Residue replacements in a nanobody designed against a DUF2267 domain-containing protein

The target was a DUF2267 domain-containing protein from the Parcubacteria group, possibly a single domain of it: MDKELIRKALGANIVEELGLGILPEEQKINMLAAVTELIGVRLMARVHEALPEGDREAFVKSVEGGSPETLFPWLKERGVDFDQLLLEEIAKAKEDLKKRAQAVK

The starting binder was a nanobody (VHH): QVQLVESGGGLVQAGGSLRLSCAASGRTGFNYISGWFRQAPGKERESVAAISGFVGAEHYADSVKGRFTISRDNSKNTVYLQMNSLKPEDTAVYYCAARRLRSGPFSGSVDYWGQGTQVTVSS

The predicted pose of the binder on its target:
Amino acid sequence: MDKELIRKALGANIVEELGLGILPEEQKINMLAAVTELIGVRLMARVHEALPEGDREAFVKSVEGGSPETLFPWLKERGVDFDQLLLEEIAKAKEDLKKRAQAVK
Amino acid sequence: QVQLVESGGGLVQAGGSLRLSCAASGRTGFNYISGWFRQAPGKERESVAAISGFVGAEHYADSVKGRFTISRDNSKNTVYLQMNSLKPEDTAVYYCAARRLRSGPFSGSVDYWGQGTQVTVSS
């Protein structure tokens, strides 16, 4: 995983990028959790679908308690471009949260 | 089940630096958001910084932005808080916290707390 590429795609402060910097601190932390959860759920589903059925349980266990250092080479060996999928889901999450912010007001 | 252990607190002069560590035992990984809270005597506990486990999204309280840096070493299952340019107002017990990510509506509940480490900044 290229941490600098991922960090750049997220931006220095995702809450402020979404125009939510005026929120109370508690709500900012909750928004960070919401962004991460949305990306994580979508990403896990995409990786799970892309993996052979026999590898899916091992993937779920690795995500829940494993180390990224072993997970990402393991995915690459199985033809899963995790970095690209993550970048795509980051972009989708930002767009979705923008739409929610616009729809409220 | 997860056990969080903080270290690195202590006494430091204003303008100094400290680095806090939060080592997790058990099942922490991509499914967690981790962070630091602090509580000064007579005040409510407040969030300081947070980092997501797999995307590395960061958030900082306005009072510490530019001075504190949160980071994560996934190989050691450890979260760090680098505290620079410390002020007497930063004096507090600092708590490591972890929250399991859940599908569904927003939740502010912390699942695991450390026991805290004292940071004292003298003028």

The site was mostly helical and mixed nonpolar target residues, such as I39, M44, V63 and L71, with acidic ones, such as E26, E37 and E64. Residues are numbered sequentially along each chain, not by an antibody scheme. All structures and outcomes were computed, and none was confirmed by experiment. Each candidate was built from and compared with the baseline, the best design up to that point.

(1) Relative to the starting design, V55Y was computed to be flat for binding. The starting nanobody had no reliable placement on the target. In the candidate, Y55 in CDR2 lay against target L10, T36, I39 and L86 and hydrogen-bonded to the T36 backbone, while its own backbone bonded to target R7. These contacts brought no clear advantage, and V55 was kept.

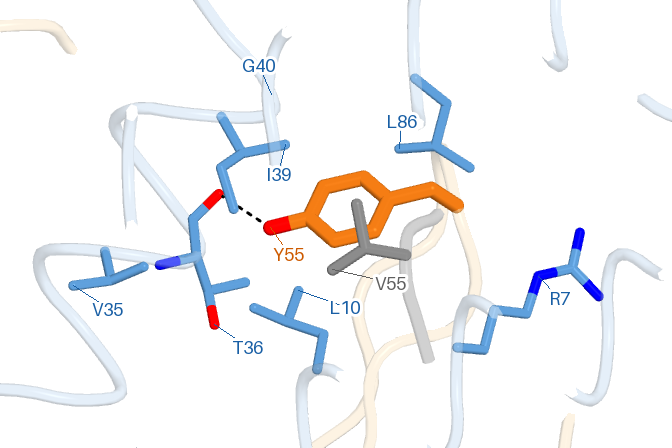
V55Y near target R7, L10, T36, I39 and L86, with the old side chain gray, the new one orange and target residues blue. Here and below, any dashes link polar atoms that lie close in one sampled model; the discussion ignores those that don't recur across predictions.

(2) With F30M+S52N, the binder was expected to bind far more tightly. It now had a defined position, with M30 in CDR1 nestled against target V63, S67, P68 and L71 and hydrogen-bonded to V63, backbone to backbone. N52 in CDR2 rested on target T36 and bonded to its backbone. Flexible methionine plausibly suited the largely nonpolar patch, and an amide the exposed backbone, but their contributions were not separated. This became the baseline.

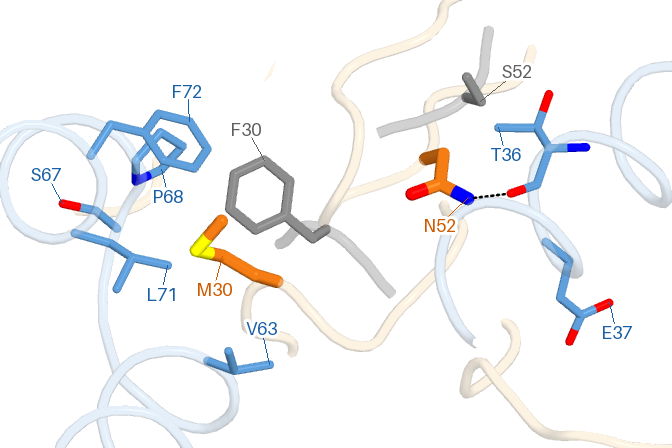
F30M+S52N with target T36, V63, S67, P68 and L71.

(3) The predicted effect of N52T+R99N was to weaken binding greatly. Binder N52 had bonded to the target T36 backbone, and R99 in CDR3 had formed a salt bridge with target E37. Afterwards the nanobody could not be placed reliably. Losing the charge pair was a plausible cause, although the shorter threonine may also have mattered.

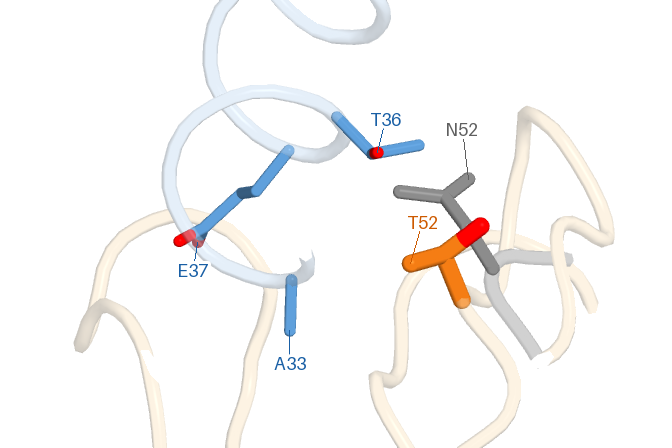
N52T with target A33, T36 and E37.

(4) The model suggested that R100H+L101D left affinity much lower than before. In CDR3, binder R100 had only grazed target E37, whereas L101 had leaned on target E37 and M44. No dependable arrangement remained. An aspartate beside that glutamate could be repelled, but neither replacement was tested alone.

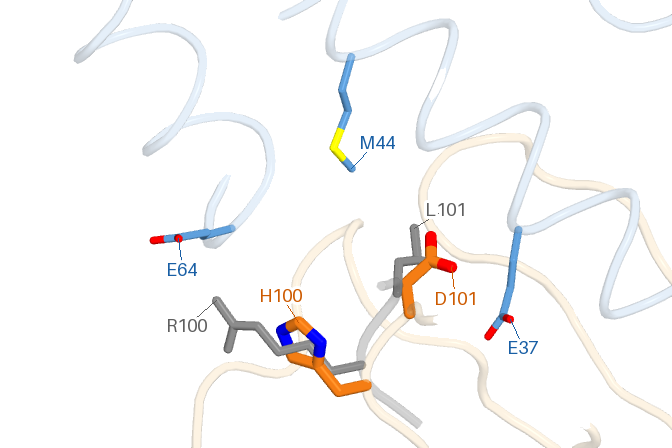
R100H+L101D with target E37, M44 and E64.

(5) With N31F made, predicted binding was much poorer. N31 in CDR1 had only brushed target V63 and E64, yet the candidate's position became uncertain. Such light contacts did not explain the loss, though a bulky ring may have fitted badly where a small amide had been.

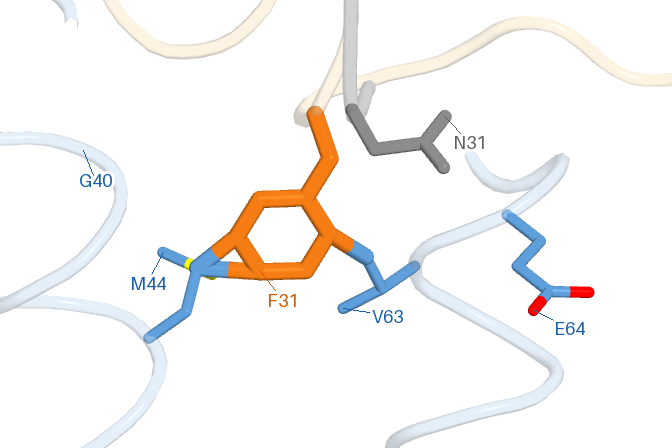
N31F with target G40, M44, V63 and E64.

(6) Computed against the baseline, S103P was negative for binding. Serine and proline at this CDR3 position both made marginal contact with target V41, and binder N74 gained a contact with target P68. The contacts offered no explanation; proline may have restricted the loop unfavorably.

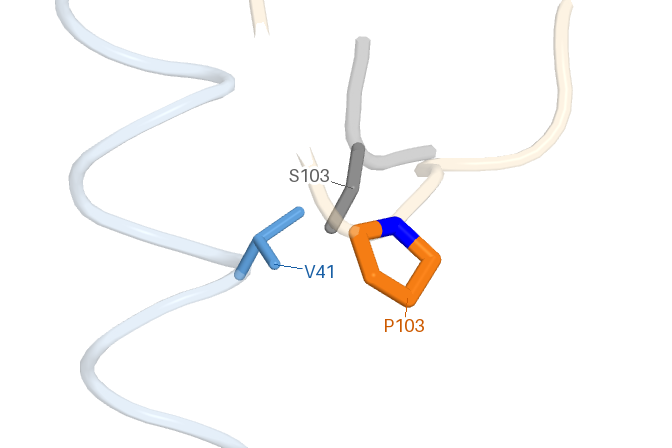
S103P beside target V41.

(7) With R27G+R102L, the binder was expected to bind far less tightly. R27 in CDR1 had skimmed target E64 and G65, and the backbone of R102 in CDR3 had hydrogen-bonded to target E37. The candidate had no well-defined placement. Removing two positive charges near glutamates may have reduced attraction, although neither replacement could be singled out.

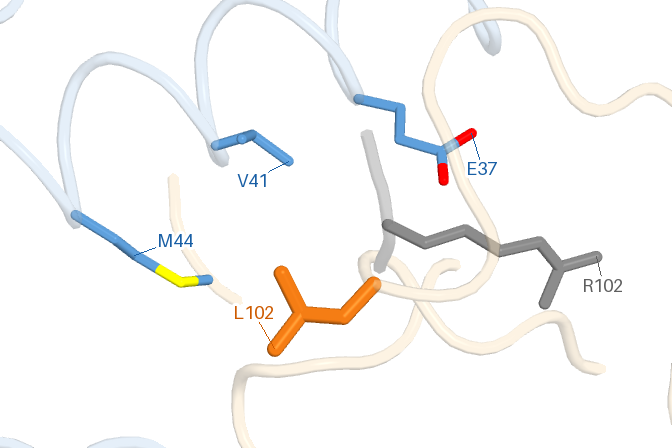
R102L with target E37, V41 and M44.

(8) What R27Y did to modelled binding was to weaken it sharply. Binder R27 had been in slight contact with target E64 and G65, and with tyrosine no reliable complex emerged. Arginine may have supplied a longer-range attraction to the acidic surface that a neutral ring could not.

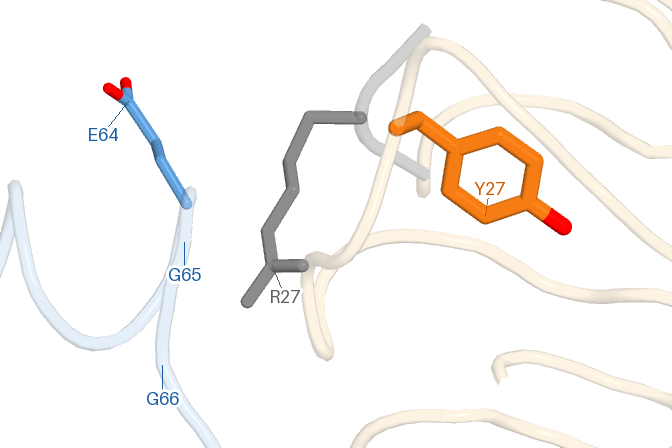
R27Y with target E64, G65 and G66.

(9) The model suggested that R27G+N31F left affinity far below the baseline. Both original residues had lightly touched the target stretch from V63 to G65, and the candidate could not be positioned with confidence. N31F alone had already caused a large loss, so the effect of the glycine remained unknown.

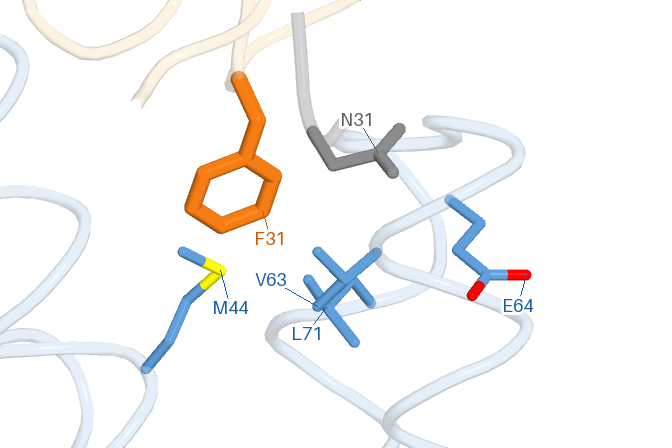
N31F with target M44, V63, E64 and L71.

(10) With M30S+L101P made, binding was predicted to be much poorer. Binder M30 had sat against target V63, S67, P68 and L71, and binder L101 against target E37 and M44. No trustworthy placement survived. Serine offered less nonpolar surface and proline could have distorted CDR3, so either might have contributed. Candidate 2 remained the baseline.

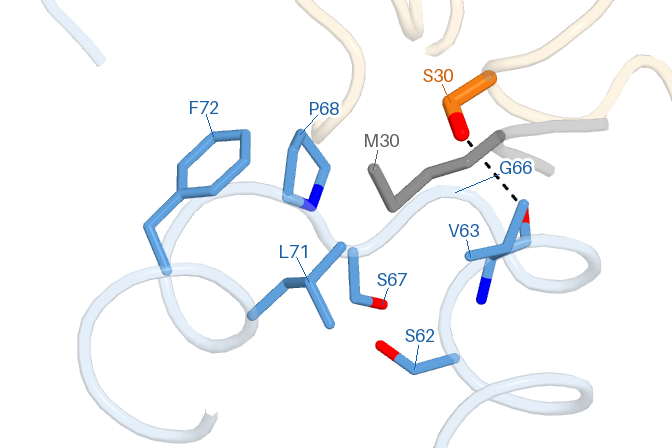
M30S with target V63, S67, P68, L71 and F72.

(11) Computed against the baseline, L101M was strongly positive for binding. Like leucine, methionine lay against target E37 and M44. Elsewhere, binder N31 gained contact with target M44, and binder F54 lost contact with target G40. Since position 101 kept the same partners, the contacts did not fully explain the gain, but an unbranched side chain may have fitted them better. This became the baseline.

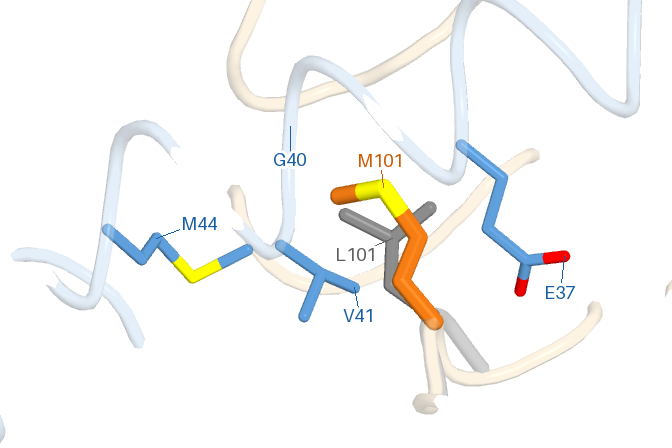
L101M with target E37, G40, V41 and M44.

(12) With M30S+S34M+N52S, the binder was expected to bind far less tightly. Its position shifted, and binder residue 30 lost its hold on target V63, S67, P68, L71 and F72. Binder residue 34 made no consistent contact before or after. Binder S52 touched target L32 and T36 and hydrogen-bonded to T36, whose backbone N52 had engaged. New contacts through binder F54, V55 and H59 apparently did not compensate for the losses, which extended to binder N31 and I33.

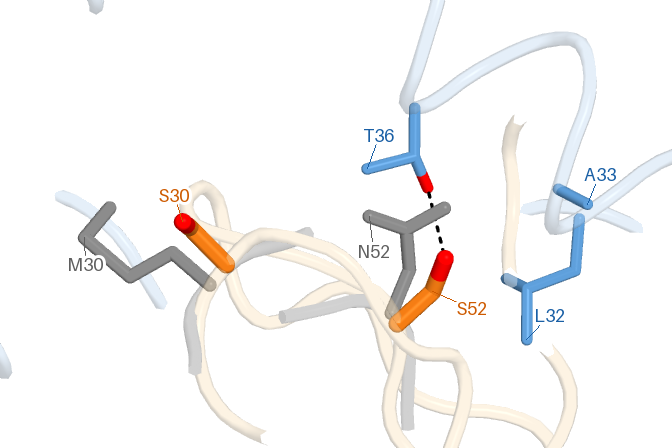
M30S and N52S, with the old binder laid onto the new pose and target L32, A33 and T36 drawn.

(13) The predicted effect of F106Y was to leave binding about as it was. Either ring at this CDR3 position rested on target A33, A34 and E37, and the added hydroxyl found no hydrogen-bond partner on the target. F106 was kept.

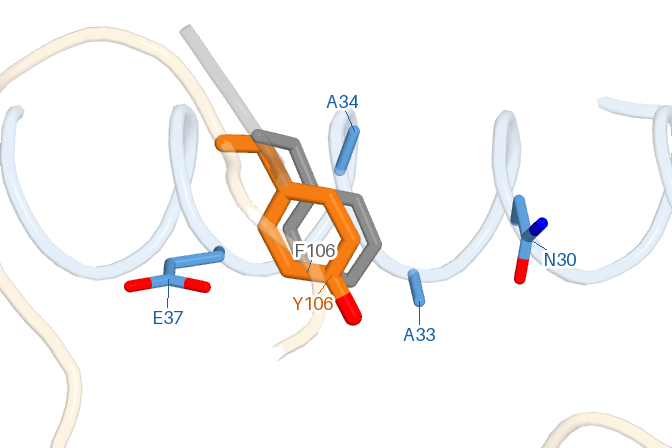
F106Y with target N30, A33, A34 and E37.

(14) The model suggested that M30S left affinity lower than before. Serine preserved the backbone hydrogen bond and contact with target V63 but no longer reached target S67, P68, L71 or F72. The loss came despite new contacts from binder S47, F54 and S63 to target N30, G40 and E25, respectively. This single replacement implied that methionine's side chain mattered beyond the backbone bond.

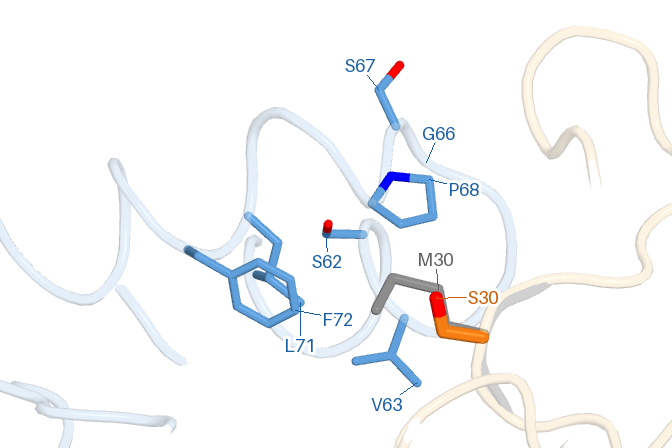
M30S beside target V63, S67, P68, L71 and F72.

(15) With A50F+V55L+G104D made, binding was predicted to be better. In CDR2, F50 reached target I29 and A33, where alanine had made no lasting contact. Binder V55 had touched target I39 and L86, whereas L55 met target I6, I39, G40 and F82. In CDR3, D104 just reached target R100, while glycine had lacked a steady partner. Framework S47 gained hydrogen bonds to target E26 and N30, but binder N31, N52 and F54 lost interactions with target M44, the T36 backbone and F59, respectively. The larger nonpolar side chains plausibly filled the interface better, though no replacement was isolated. All three were carried forward.

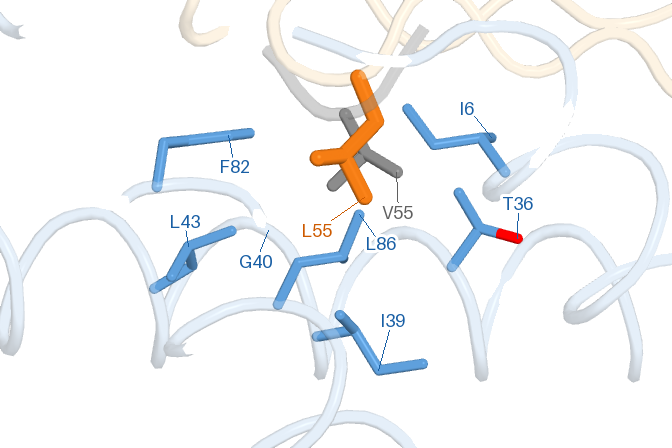
V55L with target I6, I39, G40, F82 and L86.

(16) Computed against the baseline, S103D was flat for binding. Serine and aspartate alike only grazed target L38 and V41, suggesting a position peripheral enough to tolerate a charge. S103 was kept.

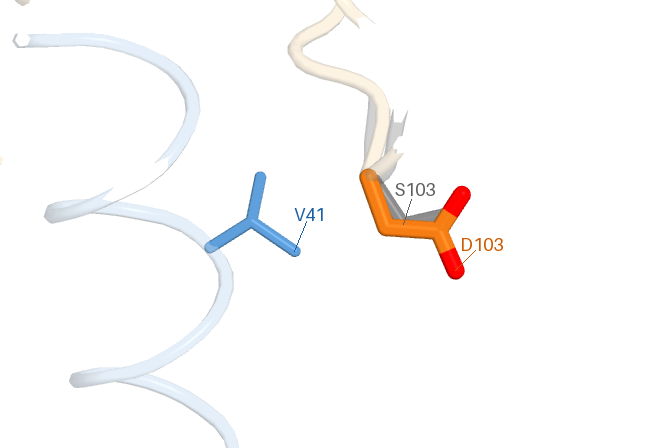
S103D beside target V41.

The best design was candidate 15, which carried F30M+A50F+S52N+V55L+L101M+G104D. It had a confidently modelled interface and was predicted to bind far better than the starting nanobody.

Its sequence was: QVQLVESGGGLVQAGGSLRLSCAASGRTGMNYISGWFRQAPGKERESVAFINGFLGAEHYADSVKGRFTISRDNSKNTVYLQMNSLKPEDTAVYYCAARRMRSDPFSGSVDYWGQGTQVTVSS

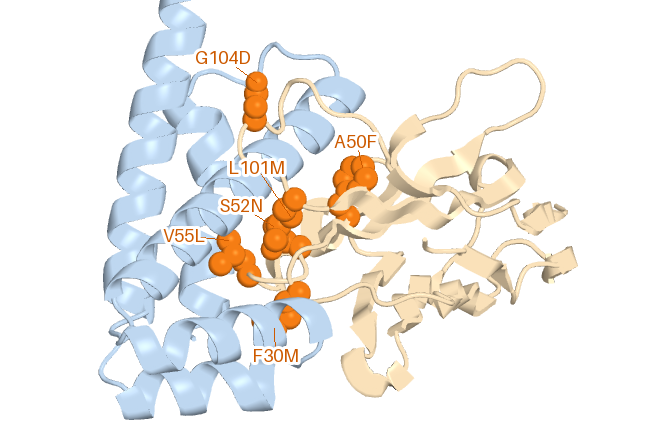
The final complex, with the target pale blue, the binder pale orange and side chains that differ from the start as orange spheres.

Overall, the predictions favored flexible nonpolar side chains at two binder positions: M30 against the target patch of V63, P68, L71 and F72, and M101 against target E37 and M44. Single replacements supported both. Sizeable hydrophobic residues in CDR2 also appeared to suit the target, with F50 on target I29 and A33, and F54 and L55 around target G40 and F82. However, F50 and L55 were tested only in combination, and F54 was never varied. Either phenylalanine or tyrosine served at binder position 106.

The favored design surrounded this packing with polar contacts. Binder R99 and R100 formed salt bridges with target E37 and E64, respectively, framework S47 bonded to target E26 and N30, and binder N52 and H59 met target T36. Every candidate that removed an arginine at binder position 27, 99, 100 or 102 fared much worse, although only R27Y did so in isolation. The predictions also argued against serine at binder position 30, phenylalanine at 31 and proline at 103, and, less directly, against aspartate or proline at 101. Light contact with the target did not mean that a residue could be freely replaced.